User: How does a nanobody grip a patch where charged, polar and greasy side chains sit side by side? Burying a polar group costs it its water, so something must make up the loss. My target is a bacterial 5-hydroxyisourate hydrolase.

Target sequence: MSKISTHALDLTRGRPAAGLGVRLLHQGKLLTEITTNADGRSEAPLALDPATGDYQIEFSVGPYYRQLGIDSPFLETVPIAFRVTAGESYHIPLSFTPWAYSTYRGS

Starting nanobody sequence: QVQLAETGGGLVQPGGARTLSCAASESVSSLNVMGWYRQAPGKPRELVAEILKAGSIIYGDSLKGRFTISRDNAANTVNLQMNNLAPEDTALYYCNALLYSRGKMYDYWGQGTQVTVSS

This is the structural model for those sequences.
């Protein structure tokens, strides 16, 4: 079974980002909406056997930092657009602060 | 500088209950995160539970709904109620607090309190 997955790391805390809102869209339509667990991951993959096409993961970093009582005046929602080929798995992690983020294709 | 003091550890029989308490030198409502971690011998430290400043609660994945964290602003403590304890819950339990000040996150730890569940 191929999948789309994520892992979120809050670089301000130096810990996984637990309680982070994550949305997966396929061709602009919402497929999945979850909140990350204590390890900064979804309990289940964001998608199983995803069709070939254009996807976007959206990370709600503003609401995340507000739950901590931290202002996030620059980053509110971090969108990551990527292409999927059916039969392949995509791990798309996020490392972030209120001011910067990075991502890459993991395994 | 935030000082944290844990109380409530000790020896417990399987199936028993115990409440841990963490007193803080700062107001618990002003800290960005307060919570509990635990470490068993030979294992990495793991999150048990934490309360975020806005009141949201995050529990560690392995707790099976047996533990409850609460913040008592009047007593200025963060408490961990542990129910249905098993030998695998034997660990040193640490209070942790995070304070975000002037763009930096400061990380504070207590000395830990031992909980031992007899086998």
């Amino acid at each position: 079974m191929s999948k789309i997955s994520t892992h979120a790391l809050d670089l301000t805390r130096g810990r996984p980002a637990a309680g982070l809102g994550v949305r997966l869209l396929h061709q602009g339509k919402l497929l999945t909406e979850i909140t990350t667990n204590a390890d900064g991951r979804s309990e289940a993959p964001l998608a199983l056997d995803p069709a070939t096409g254009d996807y976007q993961i959206e990370f709600s970093v503003g609401p995340y930092y507000r739950q901590l009582g931290i202002d996030s005046p620059f980053l509110e929602t971090v969108p990551i657009a990527f292409r999927v080929t059916a039969g392949e798995s995509y791990h798309i992690p996020l490392s972030f602060t209120p001011w910067a983020y990075s991502t890459y294709r993991g395994s | 500088q935030v000082q944290l003091a844990e109380t409530g550890g000790g020896l417990v029989q399987p199936g028993g209950a115990r409440t841990l308490s963490c007193a803080a030198s700062e107001s618990v409502s002003s800290l960005n995160v307060m919570g509990w971690y635990r470490q068993a011998p030979g294992k990495p430290r793991e999150l048990v539970a934490e309360i975020l400043k806005a009141g949201s609660i995050i529990y560690g994945d392995s707790l099976k709904g047996r533990f409850t964290i609460s913040r008592d602003n009047a007593a200025n403590t963060v408490n961990l109620q542990m129910n249905n304890l098993a030998p695998e819950d034997t660990a040193l339990y640490y209070c942790n607090a995070l304070l975000y000040s002037r763009g930096k996150m400061y990380d504070y730890w207590g000395q830990g309190t031992q909980v031992t569940v007899s086998s």

Reply: Every structure and binding outcome here is a computer prediction, not a measurement. Numbering runs sequentially along each chain, without an antibody scheme.

The binder's CDR2 lies against target Gln67 and Leu68, in a helix, and reaches Ala18 and Ala38. Its CDR3 meets target Thr12, Arg13 and Ile70, in loops, and Arg15, on a strand. Binder Glu50 pairs with target Arg13, and binder Asp107 with target Arg15.

User: Take the binder mutations p.Ala54Asn and p.Leu98Phe. Ala54 in CDR2 touches target Gln67 and bonds to it backbone to backbone; Leu98 in CDR3 rests on target Arg13 and Arg15. Is this mutant going to bind worse?

Reply: No, it is predicted to bind better, and becomes the best design so far. Asn54 keeps alanine's contacts, while Phe98 lies on target Thr12 and Arg13. Binder Val33 and Lys53 gain packing, although Ser56 and Asn96 lose hydrogen bonds. A ring against arginine may help, but neither mutation can be credited separately.

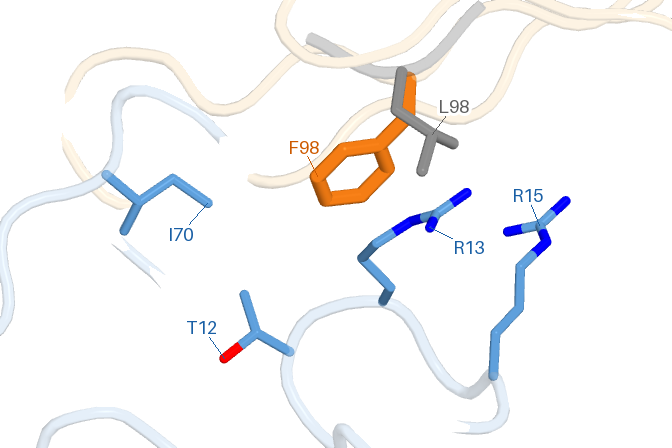
The p.Leu98Phe site with target Thr12, Arg13 and Arg15, showing the old side chain gray, the new one orange and target residues blue. Throughout, dashed lines are the polar contacts of just the one model drawn; the description keeps to bonds found in a majority of the models.

User: In CDR2, Leu52 sits against target Gln67 and Leu68. Is p.Leu52Tyr a poorer binder than the best design so far?

Reply: No, it is a better one in the model, and is carried forward. Tyr52 keeps that packing and hydrogen-bonds to the backbone of target Ala18, while binder Val33 gains contact with target Leu68. The ring probably covers the helix while holding its hydroxyl within reach of a new partner.

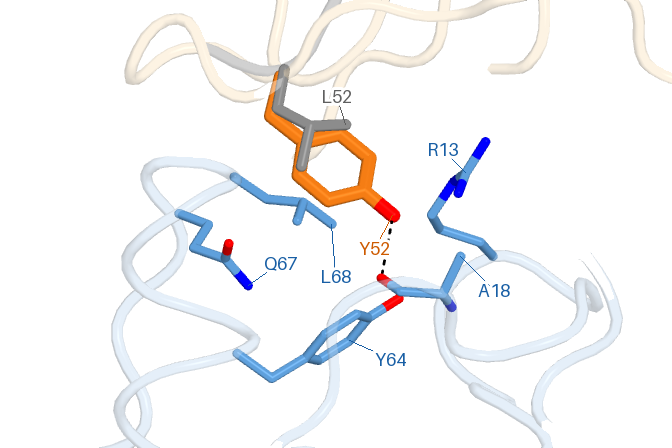
The p.Leu52Tyr site with target Ala18, Gln67 and Leu68.

User: Consider p.Asn54Arg with p.Tyr59Arg, both in CDR2. Asn54 holds target Gln67, and Tyr59 grazes target Ala38. Is it correct that this mutant outperforms the best design so far?

Reply: No, predicted performance is on par, so it is not kept. Both arginines repeat the old contacts, and binder Tyr52 additionally touches target Tyr64. Position 54 bonds through its backbone, which probably makes its side chain easy to replace.

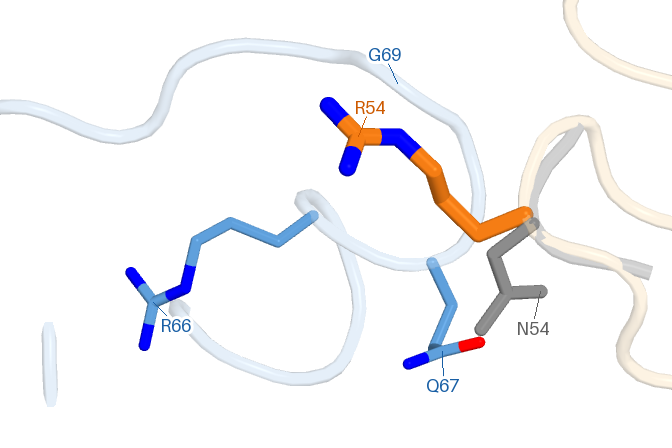
The p.Asn54Arg site with target Arg66, Gln67 and Gly69.

User: Ser56 in CDR2 can hydrogen-bond to target Gln67. How does p.Ser56Lys alter recognition?

Reply: Predicted recognition is essentially unchanged, and serine stays. Lys56 only brushes target Gly19 and Gln67, suggesting that the serine's bond contributes little.

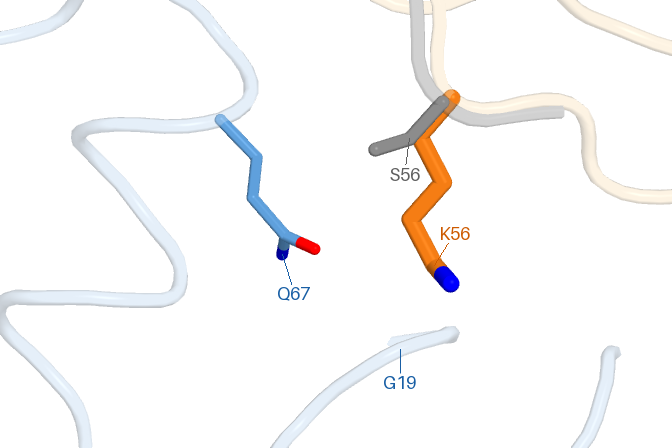
The p.Ser56Lys site with target Gly19 and Gln67.

User: Tyr52 links target Ala18 to the helix, Asn54 holds target Gln67, and Ile58 in CDR2 covers target Ala18 and Ala38. Describe binding with p.Tyr52His, p.Asn54Ser and p.Ile58Leu.

Reply: It is predicted to be far weaker than in the best design so far. His52 still touches the helix but misses target Ala18, and Leu58 loses target Ala38. Ser54 adds a hydrogen bond, yet binder Lys53 loses its backbone bond to target Gln67. CDR2 seems less well seated, though the blame cannot be divided.

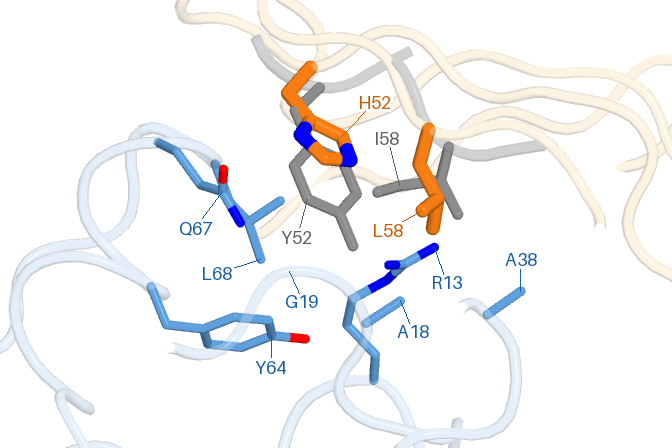
The p.Tyr52His and p.Ile58Leu sites with target Ala18, Ala38, Gln67 and Leu68.

User: What happens to binding with p.Tyr52Ser, p.Ser56Thr and p.Asp107Arg? Tyr52 and Ser56 meet target Gln67, and Asp107 in CDR3 forms a salt bridge with target Arg15.

Reply: Predicted binding drops sharply. Ser52 and Thr56 both hydrogen-bond to target Gln67, and Arg107 to the backbone of target Arg13, but the salt bridge and the link to target Ala18 are gone. The new hydrogen bonds apparently cannot offset losing a ring and reversing a charge.

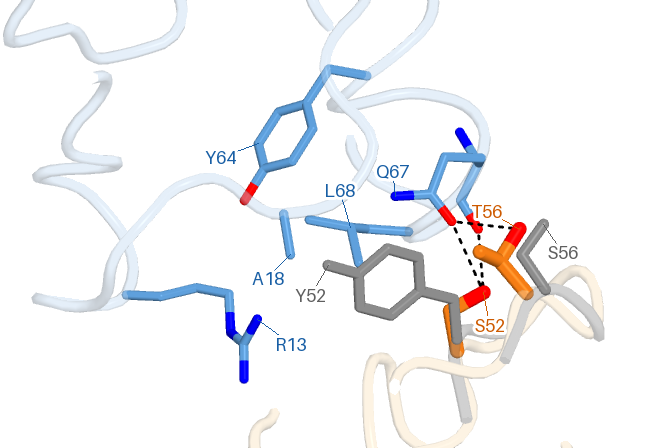
The p.Tyr52Ser and p.Ser56Thr sites with target Ala18, Gln67 and Leu68.

User: Take p.Ile57Pro, p.Phe98Glu and p.Ser101Leu. Phe98 rests on target Thr12 and Arg13, while Ile57 in CDR2 and Ser101 in CDR3 have no lasting contact. Will this mutant bind worse?

Reply: No, better by prediction, and all three mutations are carried forward. Glu98 forms salt bridges with target Arg13 and Arg15. Binder Tyr52 gains a hydrogen bond to target Arg13, and binder Asn96 regains its bond to target Arg15. Charge pairing is the likeliest explanation, though Pro57 and Leu101, still out of contact, could affect loop shape.

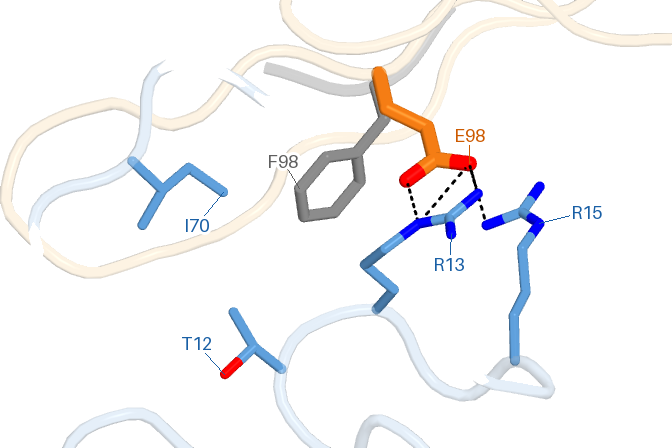
The p.Phe98Glu site with target Thr12, Arg13 and Arg15.

User: Leu31 in CDR1 makes no regular contact, Tyr52 joins target Arg13, Ala18 and the helix, and Asn54 lies on target Gln67. Is a mutant with p.Leu31Met, p.Tyr52Gly and p.Asn54Gly a poorer binder?

Reply: Yes, the model makes it poorer than the best design so far. Met31 stays clear of the target, Gly52 hardly reaches the helix, and Gly54 retains only its backbone bond. The glycines probably cost packing and make CDR2 floppier.

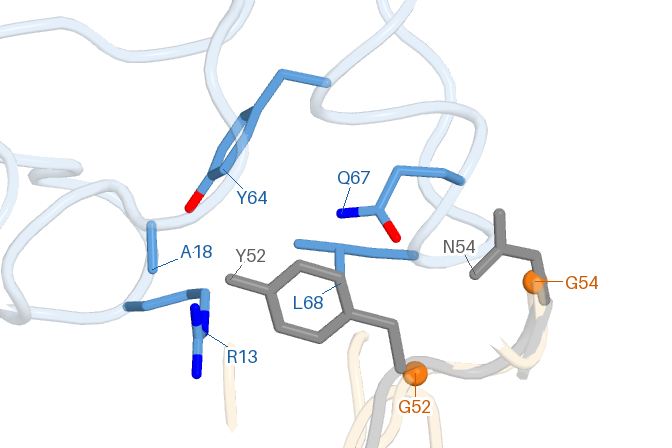
The p.Tyr52Gly and p.Asn54Gly sites with target Arg13, Ala18, Gln67 and Leu68.

User: Glu50 in CDR2 pairs with target Arg13, and Tyr59 skims target Ala38. Would p.Glu50Asp with p.Tyr59Asn outperform the best design so far?

Reply: No, the prediction is level, so neither is adopted. Asp50 keeps the salt bridge and Asn59 remains peripheral, though binder Tyr52 loses its bond to target Arg13. A shorter acid seems sufficient here.

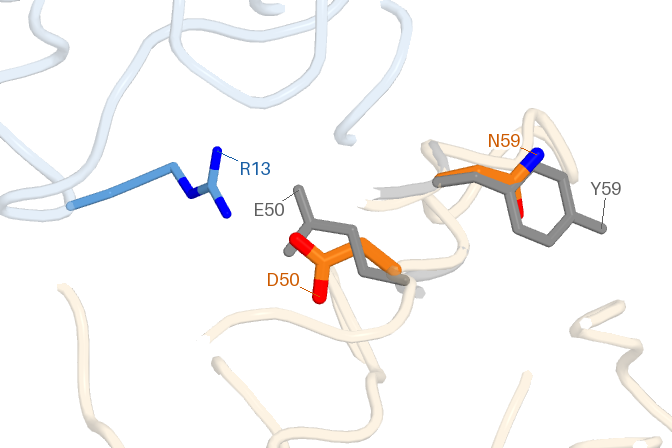
The p.Glu50Asp and p.Tyr59Asn sites with target Arg13.

User: Asn32 in CDR1 hydrogen-bonds to the backbone of target Leu68, and Glu50 pairs with target Arg13. How does p.Asn32Ala with p.Glu50Asp alter recognition?

Reply: It is predicted to stay much the same, and the mutant is set aside. Ala32 leans on target Leu68, and Asp50 behaves as before. Nonpolar contact may compensate for the lost hydrogen bond.

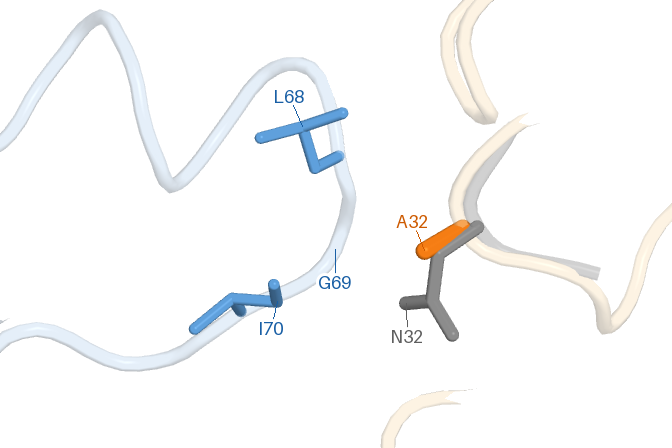
The p.Asn32Ala site with target Leu68, Gly69 and Ile70.

User: In CDR3, Asn96 hydrogen-bonds to target Arg15, and Glu98 pairs with both target arginines. Describe binding with p.Asn96Val and p.Glu98Arg.

Reply: It is predicted to be far weaker. The model finds no reliable bound arrangement, so new contacts cannot be described. Plausibly, Arg98 repels the target arginines, while valine's side chain cannot hydrogen-bond.

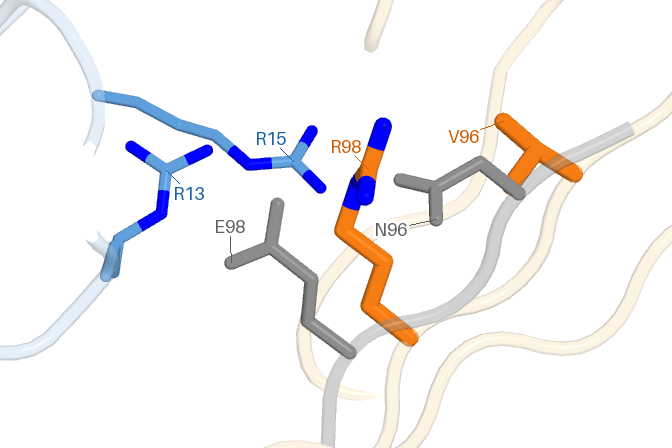
The p.Glu98Arg and p.Asn96Val sites with target Arg13 and Arg15.

User: What happens with p.Ile58Arg, p.Asn96Arg and p.Asp107Gln? Ile58 covers target Ala18 and Ala38, while Asn96 and Asp107 both engage target Arg15.

Reply: Binding is expected to go down. Arg58 keeps only target Ala18, Gln107 loses contact, and Arg96 puts positive charge near both target arginines. Binder Glu98 also loses its bridge to target Arg15, so disrupted charge pairing is a likely contributor.

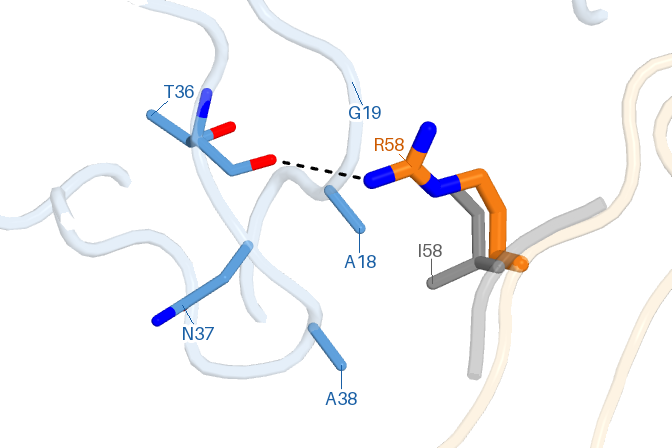
The p.Ile58Arg site with target Ala18 and Ala38.

User: Tyr52 spans target Arg13, Ala18 and the helix; Tyr100 in CDR3 lies on target Thr12 and Ile70. Will p.Tyr52Asn with p.Tyr100Phe bind worse?

Reply: Yes, much worse in the prediction. Phe100 keeps the old contacts, but Asn52 engages only target Gln67, and binder Val33 and Lys53 come off target Leu68. That points toward position 52, although this pair alone cannot establish it.

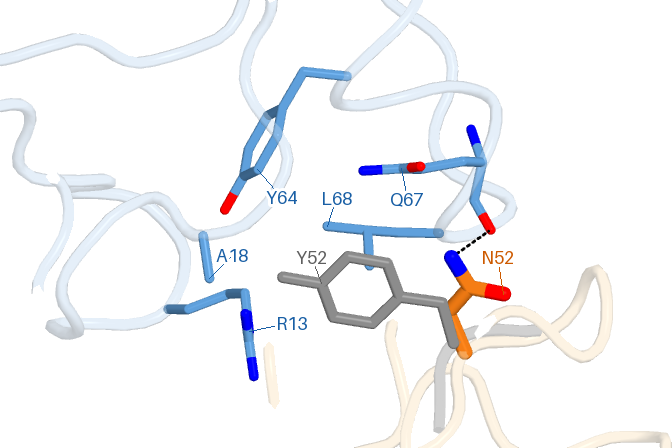
The p.Tyr52Asn site with target Arg13, Ala18, Gln67 and Leu68.

User: Glu50 and Glu98 both pair with target Arg13, and Tyr100 covers target Thr12 and Ile70. Is a mutant with p.Glu50Met, p.Glu98Arg and p.Tyr100Phe a poorer binder?

Reply: Yes, a far poorer one by prediction, with no trustworthy placement on the target. Target Arg13 would lose its acidic partners and face another positive charge, which probably explains the result.

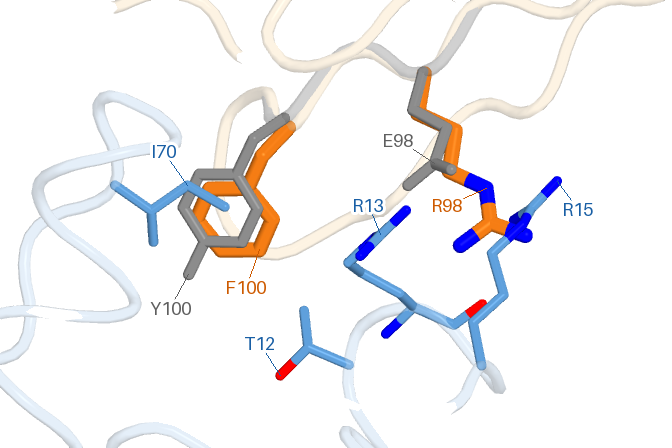
The p.Tyr100Phe and p.Glu98Arg sites, laid onto the earlier design's pose, with target Thr12, Arg13, Arg15 and Ile70.

User: Tyr59 grazes target Ala38, and Tyr100 meets target Thr12 and Ile70. Does p.Tyr59Glu with p.Tyr100Phe outperform the best design so far?

Reply: No, computed performance is comparable, so neither is kept. Both new residues repeat the old contacts. Position 59 has now accepted positive, neutral and negative side chains, probably because it sits at the interface's edge.

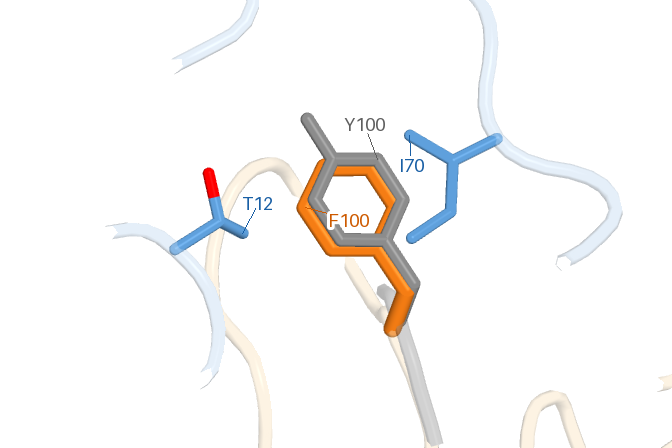
The p.Tyr100Phe site with target Thr12 and Ile70.

User: Val33 in CDR1 nestles against target Leu68. How does p.Val33Lys alter recognition?

Reply: Predicted recognition worsens. Lys33 gives up that contact and sits near target Arg13 and Arg15, while binder Asn96 loses its bond to target Arg15. This single mutation is direct support for the idea that positive charge is unwelcome beside those arginines, though lost packing may also count.

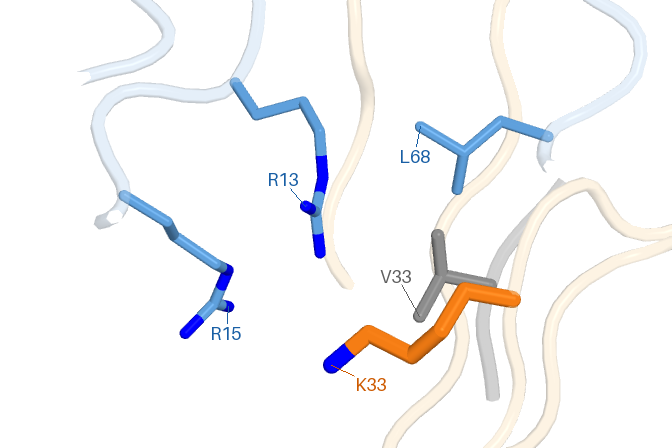
The p.Val33Lys site with target Arg13, Arg15 and Leu68.

User: Met105 in CDR3 lies along target Thr12 and Arg13. Describe how p.Met105Trp binds.

Reply: More weakly than the best design so far, the model predicts. Trp105 hydrogen-bonds to target Thr12 and extends to target Leu68 and Ile70, but binder Val33, Tyr52 and Tyr100 each lose contact with a target partner. The bulky ring seems to gain its contacts by displacing its neighbours.

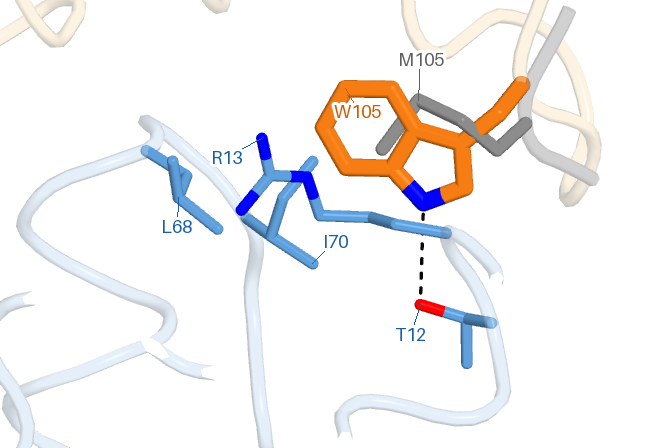
The p.Met105Trp site with target Thr12, Arg13, Leu68 and Ile70.

User: What happens with p.Tyr100Phe alone, where Tyr100 rests on target Thr12 and Ile70?

Reply: Predicted binding stays put, and tyrosine is retained. Phe100 makes the same contacts, so the hydroxyl looks dispensable. This also suggests that p.Tyr52Asn caused the large loss when the two were paired.

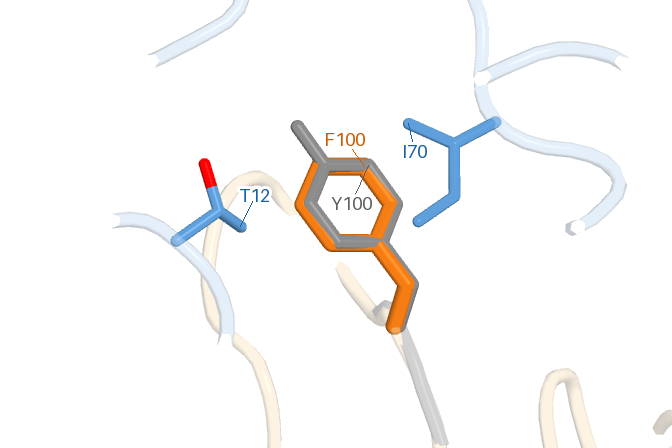
The p.Tyr100Phe site with target Thr12 and Ile70.

User: Lys53 in CDR2 bonds to the backbone of target Gln67 and touches Leu68 and Gly69. Ile58 covers target Ala18 and Ala38, and Asn96 bonds to target Arg15. Will p.Lys53Phe, p.Ile58Tyr and p.Asn96Trp together bind worse?

Reply: Yes, the prediction is worse. Phe53 preserves lysine's contacts, and Tyr58 trades target Ala38 for Gly19 and a hydrogen bond to Gln67. Trp96 lies against target Arg15 without hydrogen-bonding, and binder Glu98 stops packing there. Crowding around that arginine is possible, but the contacts do not single out a cause.

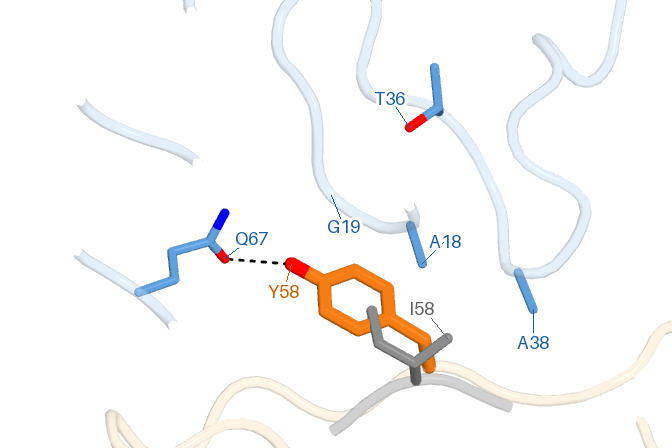
The p.Ile58Tyr site with target Ala18, Gly19, Ala38 and Gln67.

User: Which design is best overall?

Reply: The one carrying p.Leu52Tyr, p.Ala54Asn, p.Ile57Pro, p.Leu98Glu and p.Ser101Leu. It is predicted to bind far better than the starting nanobody, with a confidently modelled interface.

Its sequence: QVQLAETGGGLVQPGGARTLSCAASESVSSLNVMGWYRQAPGKPRELVAEIYKNGSPIYGDSLKGRFTISRDNAANTVNLQMNNLAPEDTALYYCNAELYLRGKMYDYWGQGTQVTVSS

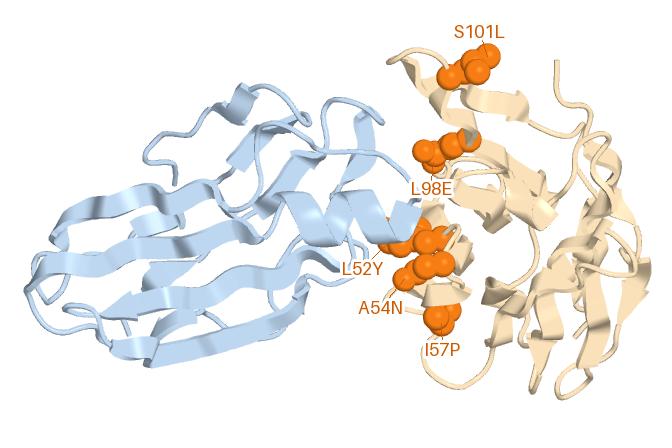
The whole final complex, target pale blue and binder pale orange, with side chains that differ from the start as orange spheres.

User: What does this target want from a binder?

Reply: The predictions favor acidic and polar partners around target Arg13 and Arg15: glutamate or aspartate at binder position 50, Glu98 and Asp107, with hydrogen bonds from Asn96 and framework Tyr37. Much of that evidence comes from combined mutations, so individual shares remain uncertain.

At target Gln67 and Leu68, they favor binder Tyr52, whose ring covers the helix while its hydroxyl reaches toward target Ala18 and Arg13. Binder positions 53 and 54 supply backbone bonds. Moderate nonpolar side chains suit binder Val33, Ile58 and Met105, and either tyrosine or phenylalanine serves at 100. Binder positions 32, 54, 56 and 59 look tolerant.

The predictions argue against smaller residues at binder position 52, tryptophan at 105, and positive charge at 33, 96, 98 or 107, where it would face the target's arginines.